# Side-chain changes in a nanobody against a Dyadobacter META domain-containing protein

The target was a META domain-containing protein from Dyadobacter.

Target sequence: MLTLALANLSCRQEASLQRDLELTGSWKLESIVEDNVQMPATNNQLVTSMVFKDKGELEARTASNFISGYYETGQQNTMQIAGGGTQRTETAWGERFINALPAIDHYELKPDRLILYYQNTNQLIFSRMIQ

Starting nanobody, numbered sequentially along the chain: QVQLQESGGGLVQAGGSLRLSCAASGRTDGIKIVGWFRQAPGTEREFVAAISWSSGRTYYADSVKGRFTISIDKAKNTVYLQMNSLKPEDTAVYYCAAVARTESGTKEQYWGQGTQVTVSS

This is the structural model for those sequences.
């Protein structure tokens, strides 16, 4: 368990805010937006997740497959992702998720939401997983 | 739109070194990042190392940090993986992968055919 020990209340509040805005951590895919159609996850699809590690390692998981990879971020929230992993049969949902990953161009990060953008306006919308 | 060709694999004793090459051809002006993955029989393909085409920033899996070094020669459109202090568990087919923009402006990931690395004890 990582504990942030800060010298005063102001530093503790600022560190907590920065943690809320961090990309690193575990994210559960809540919905996919393709061609302006929002597709929320069903119960079986809620296992789809991504982990952004410090120093650029990436893991992704669907109900069927595990993906190992890397990511790079840049100015103005640009992002590059690549991954490889198992090749078990995917559902249409899982296939959309996996095919979107290398196409991701940039991201938007909010305290409880991560949005990854691909192919112009298409979106992967995540919530932060409790650790 | 991007073709990747790996070379430099082979048989080496534990503790030895190899240098892998990944030559990129085709539409190489859209390449964003190039990296290496590996897959041993009966295992999942796993990330090894990557390098940003423009910035030269490098990324490494924990299992290879300190032993492997990735580098780029843009004039030759080639990425290298210098593998030192090799261990039997490094035995795998090594695949080059690249993320690059297509003509439509989207990004796709491309793979090479792989090169075998075998580390004998």
């Amino acid at each position: 368990m990582l504990t942030l020990a800060l010298a005063n209340l102001s530093c503790r509040q600022e560190a907590s805010l920065q943690r809320d805005l961090e990309l690193t951590g575990s994210w559960k895919l809540e919905s996919i937006v393709e061609d302006n159609v929002q597709m929320p996850a069903t119960n079986n699809q809620l296992v789809t997740s991504m982990v952004f590690k410090d120093k650029g390692e990436l893991e992704a998981r669907t109900a069927s497959n595990f993906i190992s990879g890397y990511y790079e971020t840049g100015q103005q929230n640009t992002m590059q992702i690549a991954g490889g992993g198992t090749q078990r049969t995917e559902t249409a949902w899982g296939e959309r998720f996996i095919n979107a990953l290398p196409a991701i161009d940039h991201y938007e990060l909010k305290p409880d939401r991560l949005i990854l953008y691909y192919q112009n306006t298409n979106q992967l919308i995540f919530s932060r997983m409790i650790q | 739109q991007v073709q990747l060709q790996e070379s430099g694999g082979g048989l080496v004793q534990a503790g030895g070194s190899l240098r892998l090459s990944c030559a990129a051809s085709g539409r190489t002006d859209g390449i964003k990042i190039v990296g290496w993955f590996r897959q041993a029989p009966g295992t999942e393909r796993e990330f090894v190392a990557a390098i940003s085409w423009s910035s030269g920033r490098t990324y490494y899996a924990d299992s290879v940090k300190g032993r492997f070094t990735i580098s780029i020669d843009k004039a030759k459109n080639t990425v290298y993986l210098q593998m030192n202090s090799l261990k039997p568990e490094d035995t795998a087919v090594y695949y080059c992968a690249a993320v690059a923009r297509t003509e439509s402006g989207t990004k796709e990931q491309y793979w090479g055919q792989g090169t075998q690395v075998t580390v004998s004890s």

All structures and outcomes are computed predictions of the interface, and none was tested experimentally.

## Contacts across the three CDRs

Trial 1 applied G35D/S52T to the starting design, the first reference. Binder G35 in CDR1 grazed target Y70, and S52 in CDR2 hydrogen-bonded to target E72. The pair was strongly disfavored by the calculation, and no reliable pose emerged. A charge beside the aromatic ring or a branched side chain at 52 may have fitted poorly, but the effects could not be separated.

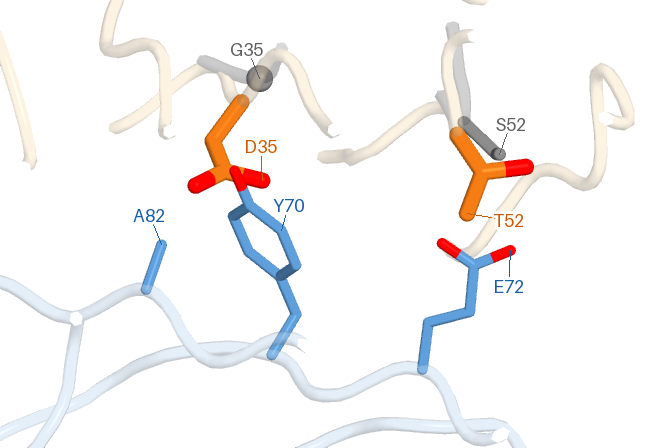
S52T and G35D, overlaid on the reference pose near target Y70, E72 and A82, with old side chains gray, new ones orange and target residues blue. In every panel, a dashed line is a polar contact in that particular model; a bond that most other predictions lack is treated as absent in the text.

Trial 2 tested S55G/K107R. Binder S55 only brushed target E72. K107 in CDR3 hydrogen-bonded to target Q80 and the backbone of M79 and I104, lay against A103 and D105, and formed a salt bridge with D105. The predicted effect was strongly negative, again without a dependable pose. Arginine kept the charge, but its broad tip may not have suited a site that held lysine's compact amine. S55G could also have contributed.

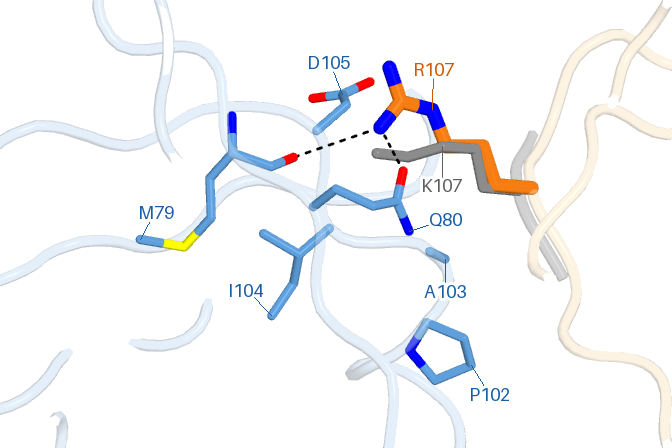
K107R among target M79, Q80, A103, I104 and D105.

In trial 3, A97V replaced an alanine at the base of CDR3 that had marginal contact with target Y70. The variant was inferior by the score. Valine made no stable target contact, while binder F47 stopped packing on target S68 and binder R45 gained a backbone hydrogen bond to it. The added bulk may have nudged the framework without adding useful surface.

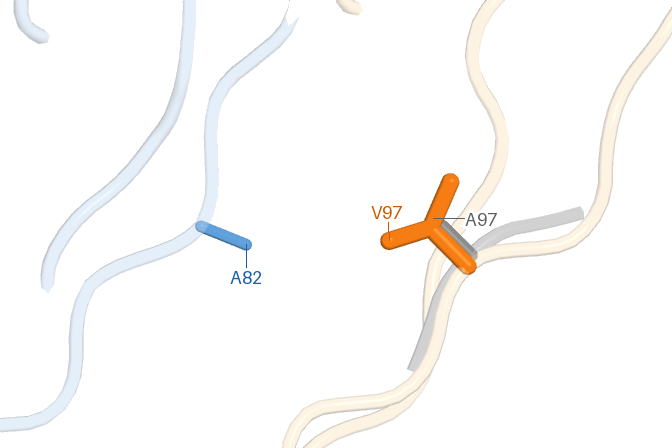
A97V near target A82.

Trial 4 combined K32N/S52N/S54G/T106Y. Binder K32 rested on target Q80, S52 hydrogen-bonded to target E72, S54 had no lasting contact, and T106 lay against target Q119. The modelled interface improved, and this variant became the reference.

N32 now hydrogen-bonded to target Q80, and N52 both bonded to and packed against target E72. G54 made no steady contact, and Y106 stayed on target Q119. Binder I33 and V99 gained packing on target Q80, while binder F37 left target Y70 and both R101 and K107 lost their salt bridges to target D105. Short amides plausibly suited these polar partners, although no single change could be credited.

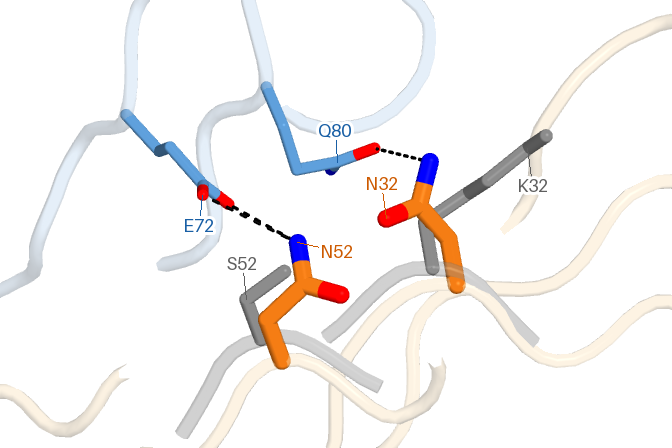
S52N and K32N with target E72 and Q80.

Trial 5 introduced I33M at a CDR1 residue that sat against target Y70 and Q80. The calculation favored the change, which was carried forward. Methionine kept the same partners, so the contacts alone did not explain the gain. Its flexible, unbranched chain may have settled more closely between them.

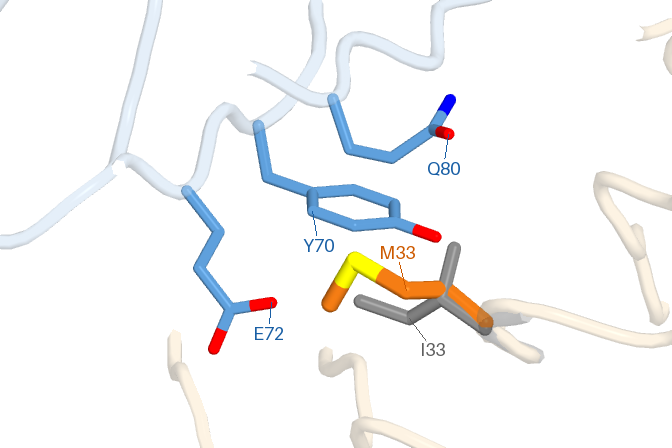
I33M beside target Y70, E72 and Q80.

## CDR3 and the CDR2 contacts with target E72

Trial 6 made the change K107E. The binder lysine still hydrogen-bonded to target Q80 and the M79 and I104 backbone, and packed against Q80, A103 and D105. The modelled interface deteriorated sharply. Glutamate only skimmed target Q80, P102 and A103, and binder W111 lost its packing on target G83, although F47 regained target S68. A carboxylate cannot donate hydrogen bonds to backbone carbonyls and was probably also repelled by target D105.

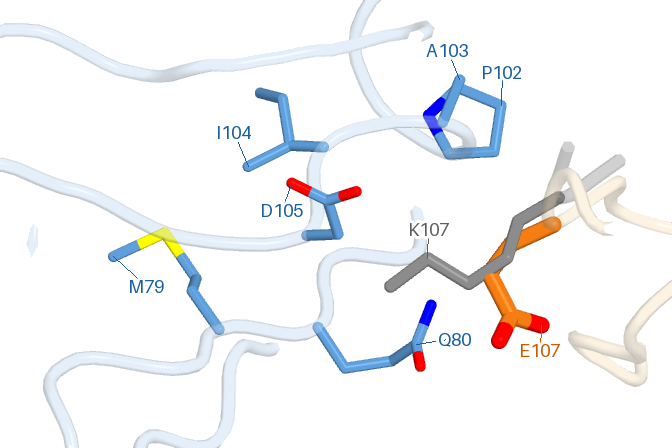
K107E with target M79, Q80, P102, A103, I104 and D105.

Trial 7 paired Y106R/K107D, altering the binder's contact with target Q119 and the same lysine network. This design was far inferior by the score. R106 still lay on target Q119, but D107 retained only a hydrogen bond to target Q80. Loss of the amine was the likely cause, as with glutamate, though the effect of R106 was not isolated.

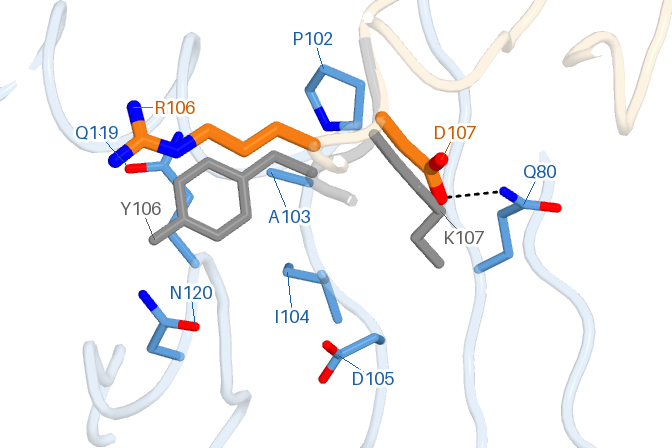
K107D and Y106R near target Q80, I104, D105 and Q119.

Trial 8 comprised V34Y/N52Q/Y59A/Y106G. Binder V34 grazed target Y70, N52 and Y59 each packed against and hydrogen-bonded to target E72, and Y106 rested on target Q119. The calculation strongly disfavored the combination. The pose shifted, and binder F37 lost target G69. Q52 preserved the E72 contacts, but A59 touched only target Y70, and neither Y34 nor G106 held a steady contact. Removing the tyrosine from target E72 was one plausible cause among several.

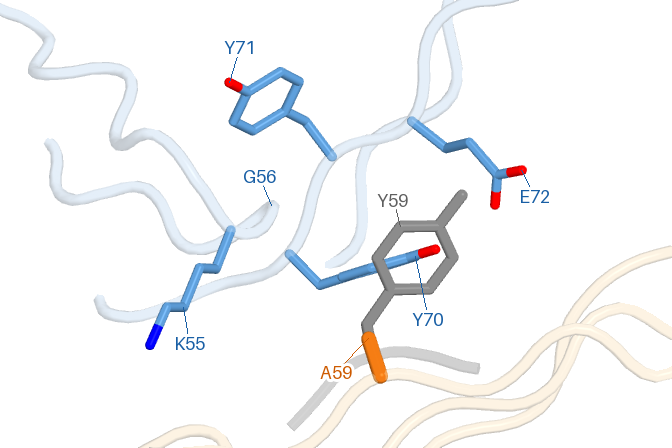
Y59A near target Y70, Y71 and E72.

In trial 9, Q109I replaced a CDR3 glutamine that packed on target A82 and P102 and hydrogen-bonded to the target G83 backbone. The predicted effect was negative. Isoleucine kept the packing but lost the hydrogen bond, suggesting that the polar tip mattered even among nonpolar neighbors.

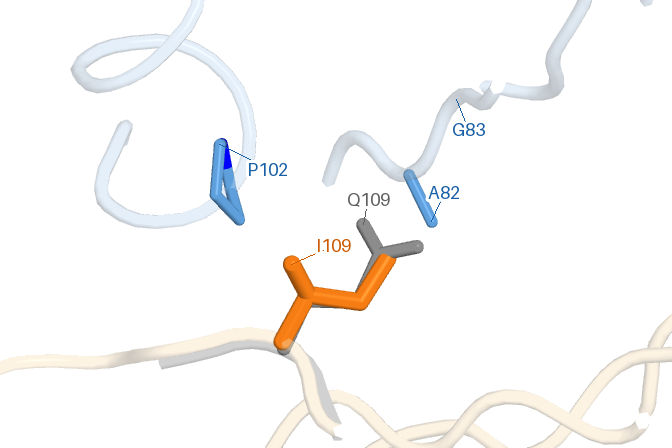
Q109I with target A82, G83 and P102.

## The surface around target Y70 and E72

Trial 10 tested A50V/S55A/Y59W/R101D. Binder A50 lay against target Y70, and Y59 packed on and hydrogen-bonded to target E72. S55 and R101 had only glancing contact with target E72 and D105, respectively. The result was markedly inferior by the score.

V50 remained on target Y70, and W59 packed on target Y70 and E72 without the hydrogen bond. A55 and D101 had no stable contacts, and binder K107 lost target A103. The missing hydroxyl, extra bulk at 50 or a new negative charge near target D105 could each have been responsible.

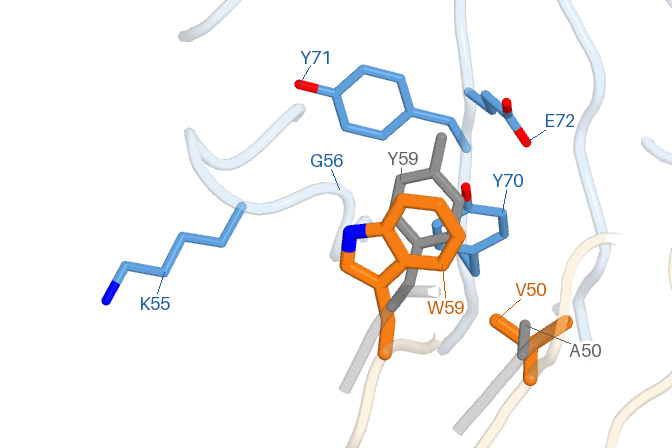
Y59W and A50V near target G56, Y70 and E72.

Trial 11 introduced G35F/R57Y. Binder G35 lightly touched target Y70, as R57 did target E72 and T73. A large negative effect was predicted. F35 packed on target Y70 and A82, Y57 merely brushed Y70, and binder F47 lost contact with target E57. The ring at 35 may have wedged the surfaces apart. Together with trial 1, this suggested little room there, though neither trial changed G35 alone.

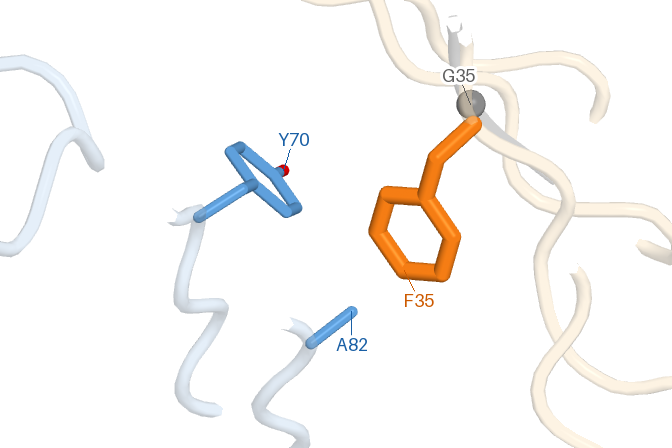
G35F beside target Y70 and A82.

Trial 12 made the single change N52H, at the binder asparagine that packed on and hydrogen-bonded to target E72. The modelled interface deteriorated substantially. Histidine kept the packing without the bond, and binder M33 lost target Q80. The rigid ring apparently could not place a donor where the small amide had.

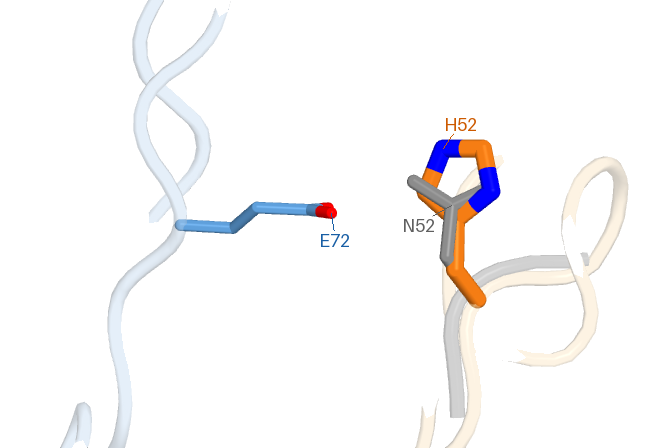
N52H next to target E72.

In trial 13, A50Q/N52Y changed the binder alanine on target Y70 and the asparagine bonded to target E72. The calculation heavily disfavored the pair and gave no trustworthy pose. Both replacements were larger, so crowding was a reasonable inference, although there were no contacts to confirm it.

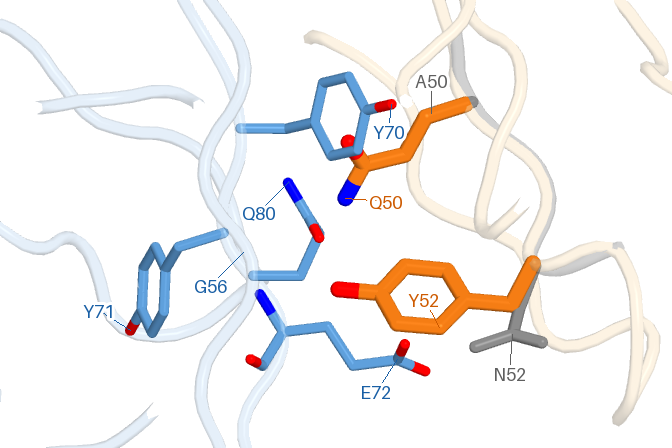
N52Y and A50Q, overlaid on the reference pose near target Y70 and E72.

Trial 14 tested A50Y alone, again replacing the binder methyl group that rested on target Y70. Its predicted effect was strongly negative. Tyrosine packed on target Y70 and also reached A82, so lost contacts did not explain the result. The ring was probably too large for a closely fitted position.

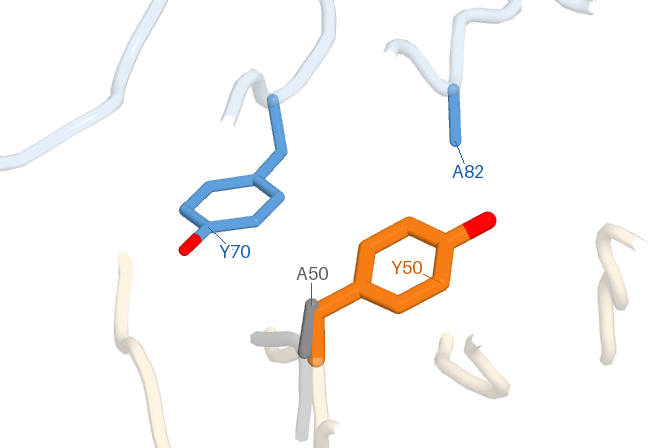
A50Y with target Y70 and A82.

## The contact with target Q119 and positions 34 and 50

Trial 15 combined V34M/Y106T. Binder V34 had slight contact with target Y70, and Y106 lay against target Q119. The variant was superior by the score and became the reference. T106, the starting residue, kept the Q119 contact. M34 had no steady target contact, but binder M33 and F37 both gained packing on target A82. Methionine may have repositioned these neighbors from within the nanobody, although its effect was not separated from that of Y106T.

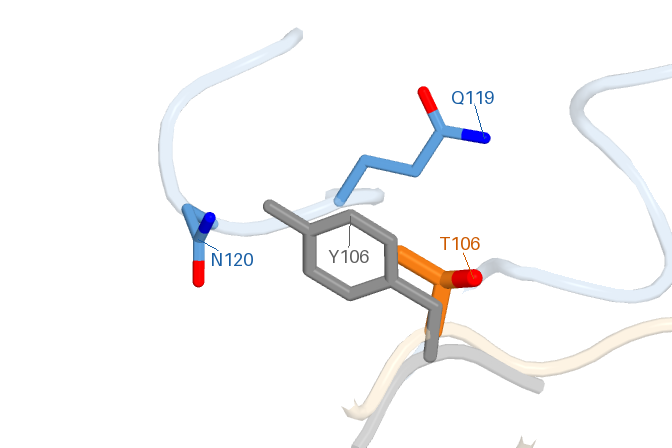
Y106T near target Q119 and N120.

Trial 16 applied A50T/T106R to the binder residues resting on target Y70 and Q119, respectively. The modelled interface deteriorated greatly. Both new residues kept those partners, but binder F37 lost target G69 and binder Y59 lost its hydrogen bond to target E72. Branching at 50 may have displaced these neighbors, consistent with the other enlargements there. R106, also present in trial 7, could not be excluded as a cause.

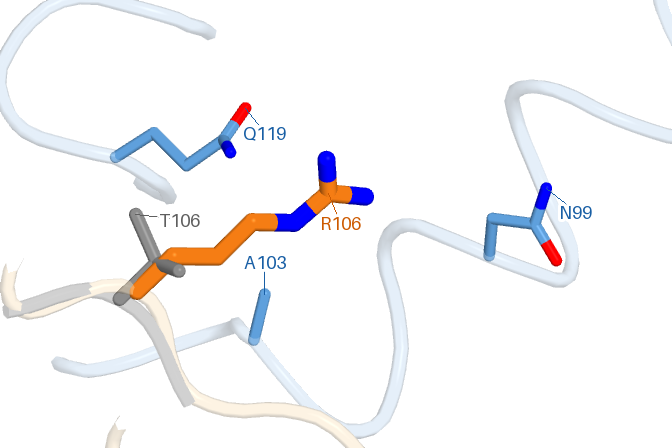
T106R near target N99, A103 and Q119.

## The final design and what the predictions favored

The best design came from trial 15 and differed from the start by K32N/I33M/V34M/S52N/S54G. It was far superior to the starting design by the score, and its interface was predicted with confidence.

Final sequence: QVQLQESGGGLVQAGGSLRLSCAASGRTDGINMMGWFRQAPGTEREFVAAINWGSGRTYYADSVKGRFTISIDKAKNTVYLQMNSLKPEDTAVYYCAAVARTESGTKEQYWGQGTQVTVSS

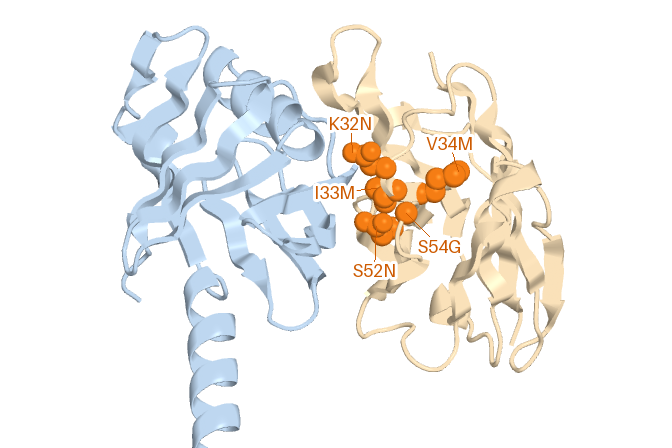
The final complex, with the target pale blue, the binder pale orange and the side chains that differ from the start shown as orange spheres.

The predictions favored a close fit over the target strands bearing S68–E72 and Q80–G85. Binder framework residues F37, E44, R45, F47 and W111 covered much of this surface, although they were never varied. Flexible, nonpolar M33 lay across target Y70, Q80 and A82. Small residues were preferred beside target Y70: every enlargement of binder A50 or G35 occurred in a strongly disfavored design, with A50Y the isolated case.

Around this packing, the predictions favored well-placed hydrogen bonds: binder N52 and Y59 to target E72, N32 to target Q80, Q109 to the target G83 backbone, and K107 to target Q80 and the I104 backbone. Threonine sufficed at binder position 106, against target Q119. The changes to avoid were an acidic residue at 107, a ring at 52, a nonpolar replacement for Q109, added bulk at 50 or 97 and, less certainly, arginine at 107, a side chain at 35 or loss of the Y59 hydroxyl.